User: The target is a carrier domain-containing protein.

Target sequence: MWDPQFEQILRDYLPFLSADEPLTEDINLREHGLDSLAMVELLANLENAFAVRFVDEALKLETFQSPGVLWSTLSGLTAANA

Starting nanobody, numbered sequentially along the chain: QVQLVESGGGSAQPGGSLRLSCAVSGSLASFAQVGWFRQAPGKQRELVARIFVAHGGINYADSVKGRFTISRDNGWNTVYLQSNSLKPEDSAVYYCNVLQVDEELERFLRYWGQGTQVTVSS

A model of the two together, with the target as the first chain:
Amino acid sequence: MWDPQFEQILRDYLPFLSADEPLTEDINLREHGLDSLAMVELLANLENAFAVRFVDEALKLETFQSPGVLWSTLSGLTAANA
Amino acid sequence: QVQLVESGGGSAQPGGSLRLSCAVSGSLASFAQVGWFRQAPGKQRELVARIFVAHGGINYADSVKGRFTISRDNGWNTVYLQSNSLKPEDSAVYYCNVLQVDEELERFLRYWGQGTQVTVSS
């Protein structure tokens, strides 16, 4: 589904998702503890890990609504750089 | 409107040092992240160092760990990059960057300075 590094990074920002719970593409990230400051950290760490920069439409807060939306956006940014 | 002004760039010999400064109009305390990026000709802009304002956490690019130090003044109006043990591959335009969240616009807002050139002789 997505790169294992993506899930590893994302889980660090979801204190309300237990280690035994699956990270599914539709869960609400805000409801699992991703607040506004954590979103900035997550954005920054993803940029570093995947060597991309979030620009334009990727800079909407809705990009961070769920793992599925976030991964779709991130993978699109990596493909544009390839 | 936020303005960032970099200074301190220039030429250095290998093994030398430069101290970059970024003056920020407005309060850095209102930003979630402040940092330095760089861009060499033909390459994408890459992270050098950043500070997360809320808890003071710092990230460095692997290529600069142990050689570069990011810091800020007490008022968060100026951000510094102390660049030691410079190498030719450190040559690039260095940009100051801040990032904030605007809940009303439902967007991240990213601001860049105009950049300052660092050139390390080969």
């Amino acid at each position: 589904m997505w790169d294992p590094q993506f899930e590893q990074i994302l889980r660090d920002y979801l204190p309300f998702l237990s280690a035994d719970e699956p990270l599914t593409e539709d869960i609400n990230l805000r409801e699992h503890g991703l607040d506004s400051l954590a979103m900035v950290e997550l954005l920054a760490n993803l940029e570093n890990a995947f060597a991309v920069r979030f620009v334009d439409e990727a800079l909407k807060l809705e990009t961070f609504q769920s793992p599925g939306v976030l991964w779709s956006t991130l993978s699109g940014l990596t493909a544009a750089n390839a | 409107q936020v303005q960032l002004v970099e200074s301190g760039g220039g030429s250095a010999q290998p093994g030398g040092s430069l101290r970059l400064s970024c003056a920020v109009s407005g309060s850095l305390a209102s930003f979630a992240q402040v940092g330095w990026f760089r861009q060499a000709p033909g390459k994408q802009r890459e992270l050098v160092a950043r500070i997360f304002v809320a808890h003071g956490g710092i990230n460095y690019a692997d290529s600069v760990k142990g050689r570069f130090t990011i810091s800020r003044d007490n008022g968060w109006n100026t951000v510094y990059l102390q660049s030691n043990s410079l190498k030719p591959e450190d040559s690039a335009v260095y940009y100051c960057n801040v990032l904030q969240v605007d809940e009303e616009l439902e967007r991240f807002l990213r601001y860049w300075g105009q950049g300052t050139q660092v050139t390390v002789s080969s």

Expert: All structures and effects on binding here are computed predictions, not measurements.

User: Would p.Val101Ala in the binder be considered an affinity-maturing change?

Expert: Yes, predicted affinity rises sharply, and this mutant becomes the parent sequence. Val101 in CDR3 rests against the target's Ser36, Val40 and Leu61, which alanine only grazes. The binder's Glu103 gains a salt bridge to target Arg30, while its Trp112 leaves target Arg53. The smaller side chain may let the loop settle more comfortably.

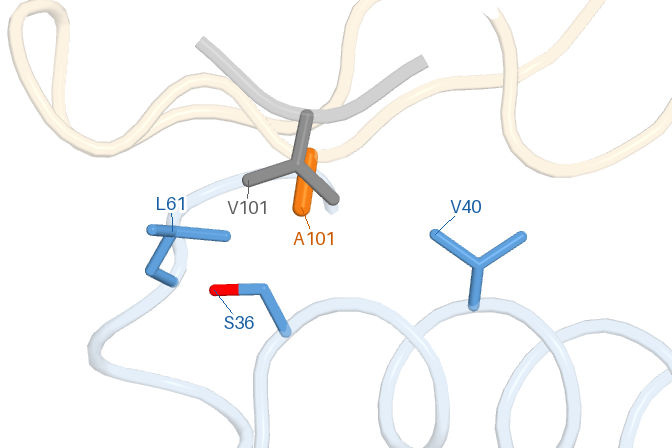
The p.Val101Ala substitution beside target Ser36, Val40 and Leu61, with the old side chain gray, the new one orange and target residues blue. In every panel, a dashed line is a polar contact in that particular model; the text goes by what most predictions agree on, which may be fewer bonds.

User: Consider p.Phe31Asn. Does it raise, lower or preserve binding?

Expert: It raises predicted binding and is carried forward. Phe31 in CDR1 has no stable contact, whereas asparagine hydrogen-bonds to the target's Ser36 and lies against Ser36, Leu37 and Val40. A short amide seems well matched to this helical surface. Other contacts shift too: the binder's Arg50 gains a hydrogen bond to target Asn45, and its Glu103 loses one to Ser36.

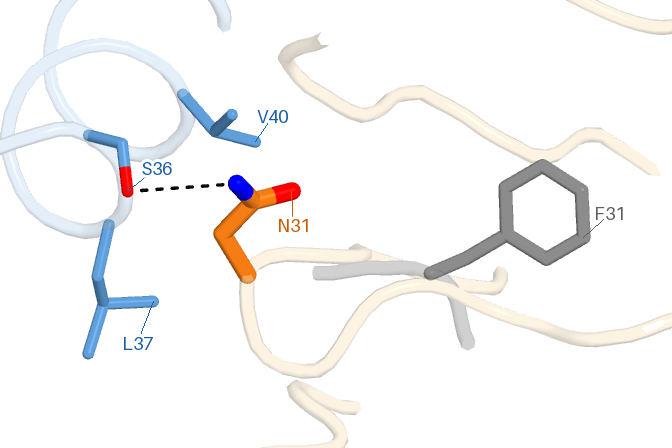
The p.Phe31Asn substitution near target Ser36, Leu37 and Val40, with the old binder overlaid on the new pose.

User: Is p.Arg50Ile beneficial, detrimental or neutral?

Expert: Neutral in the prediction, so the parent sequence stays. Arg50 in CDR2 touches the target's Ala44 and hydrogen-bonds to Asn45, and isoleucine keeps neither contact. Those contacts may be worth little, or a new backbone hydrogen bond between binder Arg45 and target Arg53 may compensate.

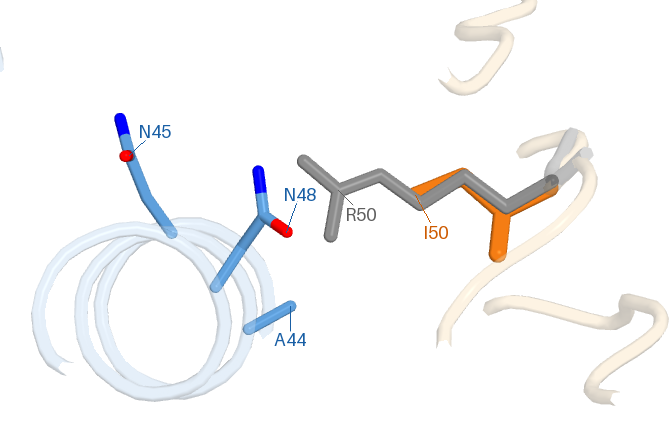
The p.Arg50Ile substitution with target Ala44, Asn45 and Asn48.

User: Does p.Phe108Leu weaken or strengthen the association?

Expert: It is predicted to weaken it. Phe108 in CDR3 nestles among the target's Met39, Val40, Leu43, Leu59, Lys60, Leu61 and Phe64, and its backbone hydrogen-bonds to that of Leu59. Leucine keeps that bond but reaches only Val40, Leu59 and Phe64. It is hydrophobic, but probably too small to fill this largely nonpolar pocket.

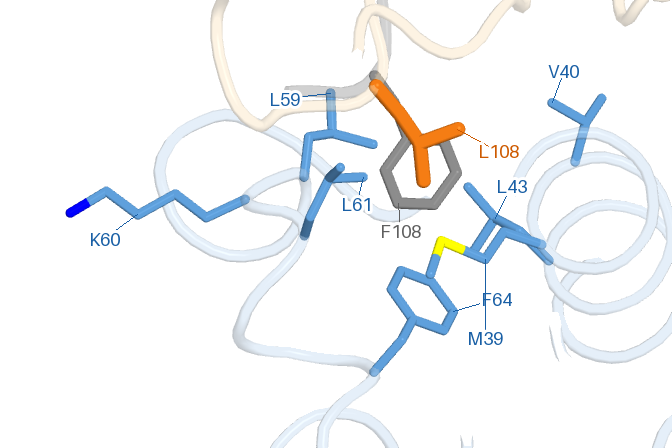
The p.Phe108Leu substitution among target Met39, Val40, Leu43, Leu59, Leu61 and Phe64.

User: What is the net effect of introducing p.Asn31Arg into the parent sequence?

Expert: A large net loss in predicted binding. Arginine still touches the target's Leu37, but gives up the hydrogen bond to Ser36 and the packing against Ser36 and Val40. Although it can donate hydrogen bonds, it is likely too long for the spot asparagine occupies.

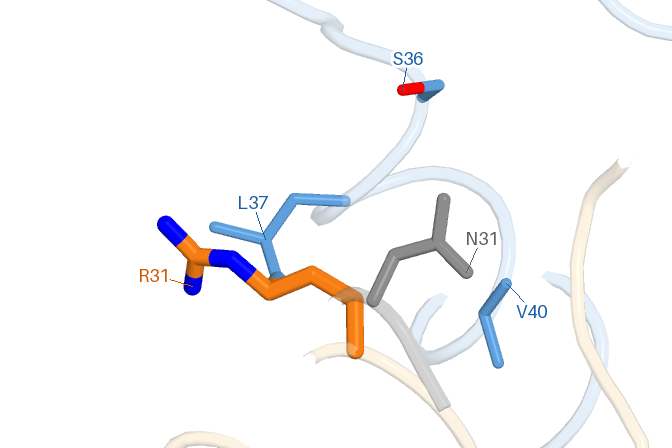
The p.Asn31Arg substitution with target Ser36, Leu37 and Val40.

User: Would p.Glu106Leu mature affinity?

Expert: No, predicted affinity stays about flat, and Glu106 is retained. This CDR3 residue forms a backbone-to-backbone hydrogen bond with the target's Leu61, and leucine does the same. Since the bond needs no side-chain atoms, it makes sense that trading a charge for a nonpolar group matters little.

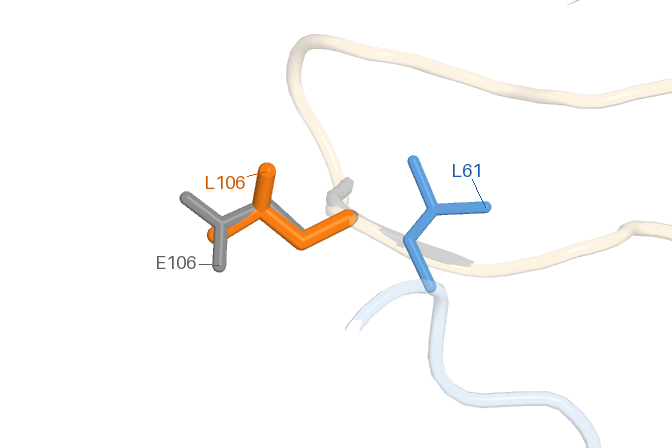
The p.Glu106Leu substitution next to target Leu61.

User: Does p.Leu99Phe raise, lower or preserve binding?

Expert: It lowers modelled binding. Leu99 in CDR3 lies against the target's Val40 and Leu43, and phenylalanine keeps both while adding Leu59. The contacts alone do not explain the loss, though the rigid ring might crowd a patch that the binder's Phe108 also uses.

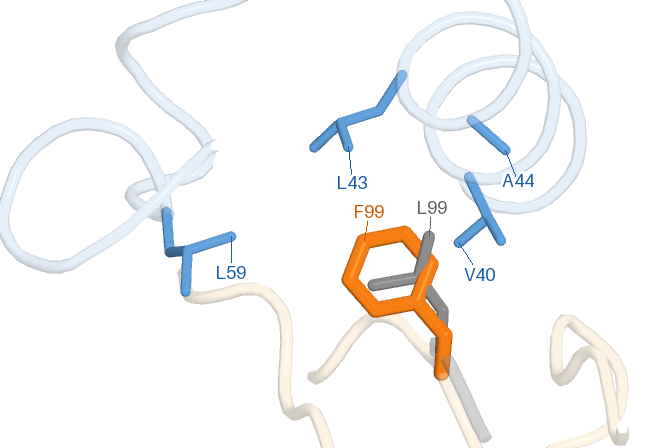
The p.Leu99Phe substitution with target Val40, Leu43, Ala44 and Leu59.

User: Choose one label for p.Phe108Ser: beneficial, detrimental or neutral.

Expert: Strongly detrimental, by prediction. The mutant cannot be placed reliably on the target, so its contacts are unknown. A small polar serine would leave the pocket between the target's Met39, Leu43 and Phe64 mostly empty, which suggests that the phenylalanine anchors the interface.

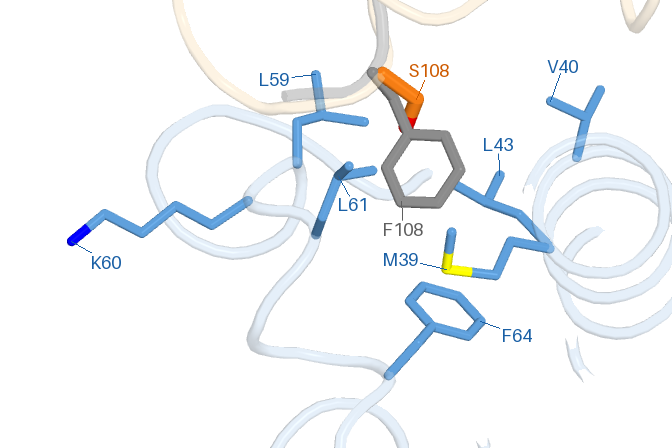
The p.Phe108Ser mutant overlaid on the earlier design's pose, among target residues including Met39, Leu43, Leu59 and Phe64.

User: Does p.Phe52Tyr weaken or strengthen the association?

Expert: It strengthens the predicted association, and the mutant becomes the parent sequence. Both rings at this CDR2 position lean on the target's Glu41. A hydroxyl could suit the polar surroundings of a glutamate, but no new hydrogen bond appears, so the contacts leave the gain unexplained.

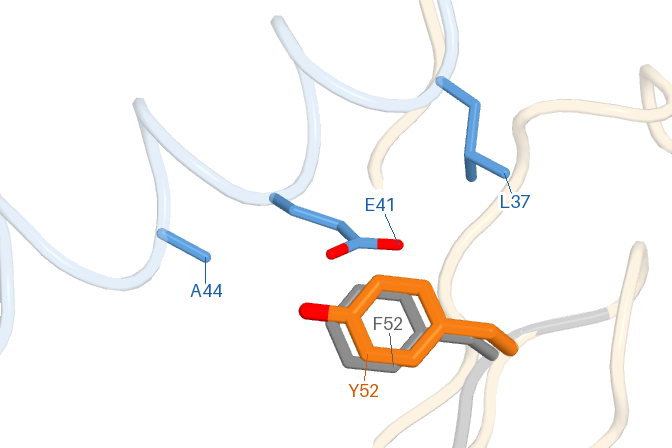
The p.Phe52Tyr substitution with target Leu37, Glu41 and Ala44.

User: What is the net effect of p.Asn31Tyr?

Expert: A large predicted loss. Tyrosine makes no lasting contact with the target, forfeiting asparagine's hold on Ser36, Leu37 and Val40. The binder's Ala32 meets Val40 instead, and its Arg50 loses the hydrogen bond to target Asn45. Together with phenylalanine and arginine, this suggests that large side chains fit poorly at position 31.

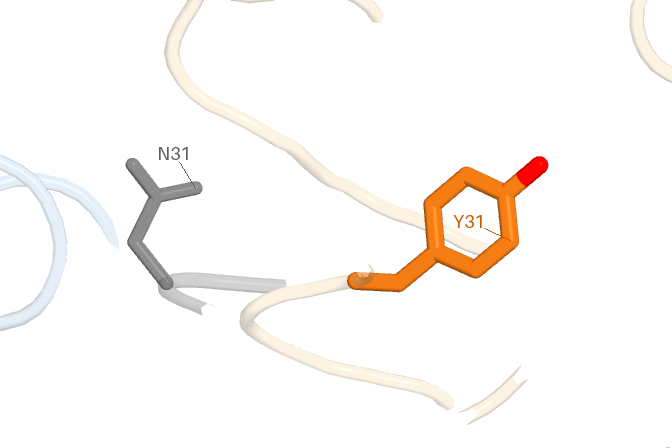
The p.Asn31Tyr substitution, with the old binder overlaid on the new pose and no target residue near enough to be drawn.

User: Would p.Arg110Gly count as an affinity-maturing change?

Expert: No, it severely erodes predicted affinity. Arg110 in CDR3 forms a salt bridge with the target's Glu47 and lies against Arg53, despite their like charges. Glycine loses both contacts and may also loosen the loop. The benefits of arginine apparently outweigh any repulsion from Arg53.

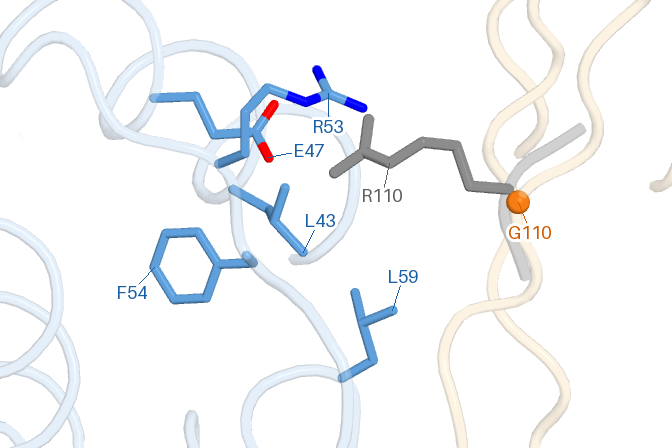
The p.Arg110Gly substitution with target Leu43, Glu47, Arg53, Phe54 and Leu59.

User: Consider p.Arg107Gly. Does it raise, lower or preserve binding?

Expert: It lowers expected binding. Arg107 in CDR3 hydrogen-bonds to the backbone of Asp56, in a target loop, and rests on Leu59. Glycine merely brushes the target's Leu59, Lys60 and Leu61. Arginine's reach probably helps secure the stretch of CDR3 next to Phe108.

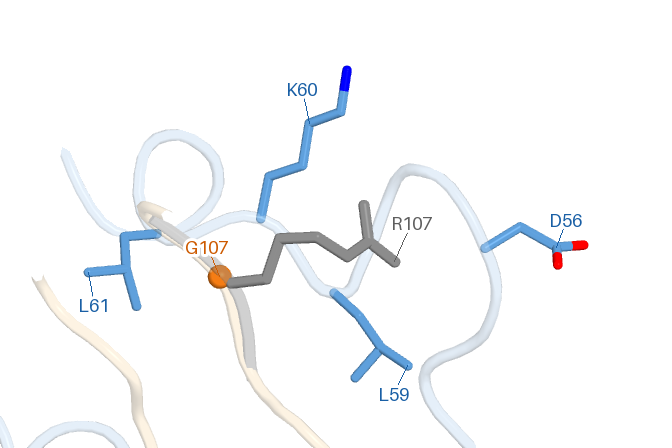
The p.Arg107Gly substitution with target Asp56, Leu59, Lys60 and Leu61.

User: Which label fits p.Arg110Trp: beneficial, detrimental or neutral?

Expert: Detrimental in the prediction, though less so than glycine. Tryptophan finds the target's Leu59, but loses the salt bridge to Glu47 and the contact with Arg53. Nonpolar bulk seems to be only a partial replacement for the charge pair.

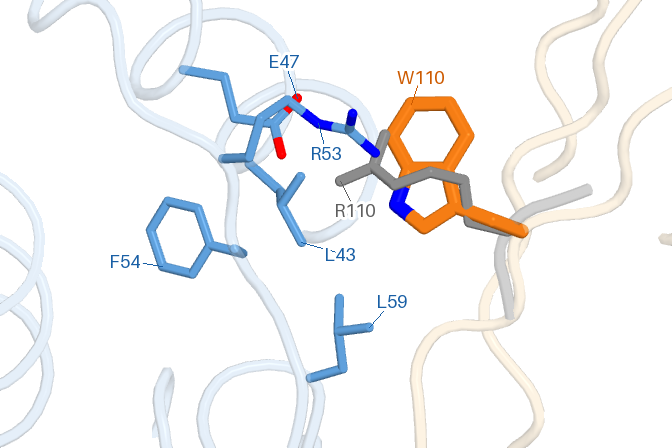
The p.Arg110Trp substitution with target Leu43, Glu47, Arg53, Phe54 and Leu59.

User: Does p.Ala101Ile weaken or strengthen the association?

Expert: It weakens the modelled association. Where alanine hardly meets the target, isoleucine presses on Ser36, Met39, Val40 and Leu61. The binder's Arg50 and Glu106 gain contacts too, but its Asn31 loses the hydrogen bond to Ser36, and its Glu103 loses the salt bridge to target Arg30. As with valine, a branched side chain here appears to cost its neighbors more than it adds.

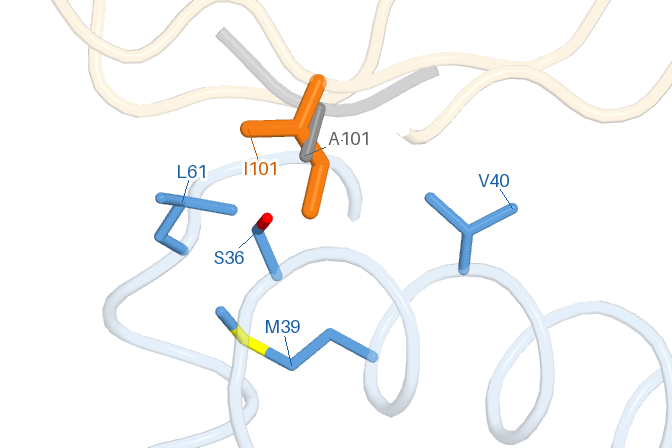
The p.Ala101Ile substitution with target Ser36, Met39, Val40 and Leu61.

User: What is the net effect of p.Tyr52Ala?

Expert: Essentially no net effect is predicted, and Tyr52 stays. Alanine scarcely reaches the target's Glu41, while the binder's Gln33, Arg50 and Leu99 pick up contacts with target Val40, Ala44 and Leu43, respectively. These may compensate. The ring thus looks dispensable, and tyrosine's advantage over phenylalanine remains unclear.

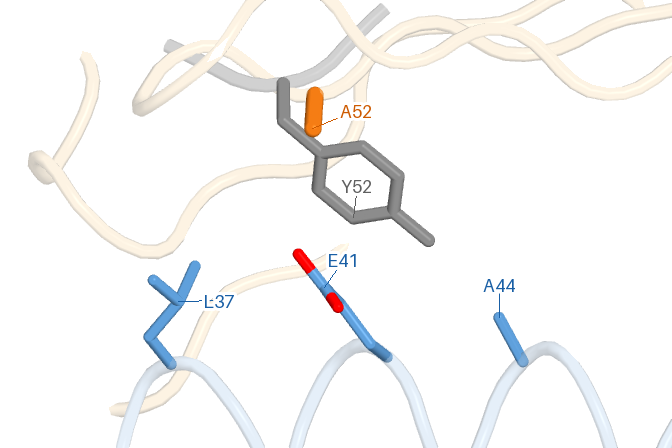
The p.Tyr52Ala substitution with target Leu37, Glu41 and Ala44.

User: Would p.Leu99Ile be an affinity-maturing change?

Expert: No, computed affinity is about level, so Leu99 is kept. Leucine sits against the target's Val40, whereas isoleucine only skims Val40, Leu43 and Leu59. Given the phenylalanine result, a moderate size may matter more here than close packing.

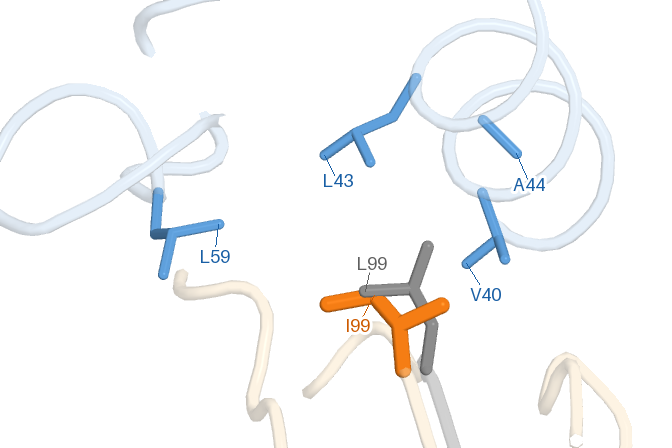
The p.Leu99Ile substitution with target Val40, Leu43, Ala44 and Leu59.

User: Does p.Phe108Tyr raise, lower or preserve binding?

Expert: It greatly lowers predicted binding. Tyrosine keeps most of the pocket contacts and the backbone bond to the target's Leu59, losing Lys60 and adding a hydrogen bond to the backbone of Met39. That bond may not repay the cost of fitting a hydroxyl into a snug, nonpolar site and stripping away its water.

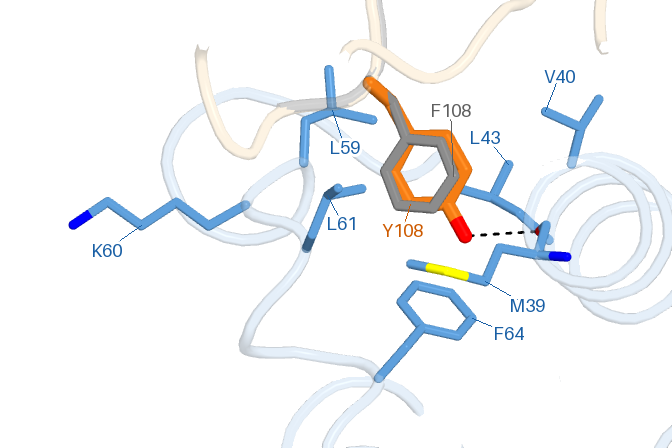
The p.Phe108Tyr substitution among target Met39, Val40, Leu43, Leu59, Leu61 and Phe64.

User: Which design is best overall, and what does this target want from a binder?

Expert: The best design combines p.Val101Ala, p.Phe31Asn and p.Phe52Tyr. It is predicted to bind far better than the starting nanobody, with a confidently modelled interface.

Its sequence is: QVQLVESGGGSAQPGGSLRLSCAVSGSLASNAQVGWFRQAPGKQRELVARIYVAHGGINYADSVKGRFTISRDNGWNTVYLQSNSLKPEDSAVYYCNVLQADEELERFLRYWGQGTQVTVSS

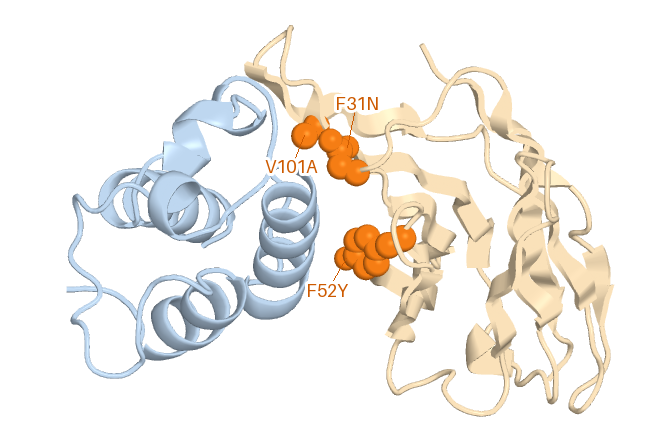
The whole final complex, with the target pale blue, the binder pale orange and the side chains that differ from the start as orange spheres.

The predictions favor an interface carried mainly by CDR3. Binder position 108 wants phenylalanine in the pocket lined by the target's Met39, Val40, Leu43, Leu59, Leu61 and Phe64. Arginine is favored at 110, pairing with target Glu47, and at 107, reaching the backbone of target Asp56. In CDR1, position 31 does best with a compact asparagine that hydrogen-bonds to target Ser36, while CDR3 position 101 does best with a small alanine.

There is more latitude elsewhere on the binder: arginine or isoleucine at 50, tyrosine or alanine at 52, leucine or isoleucine at 99, and glutamate or leucine at 106. The predictions argue against large side chains at 31, branched ones at 101, phenylalanine at 52 or 99, removing the arginine at 107 or 110, and anything smaller or more polar than phenylalanine at 108.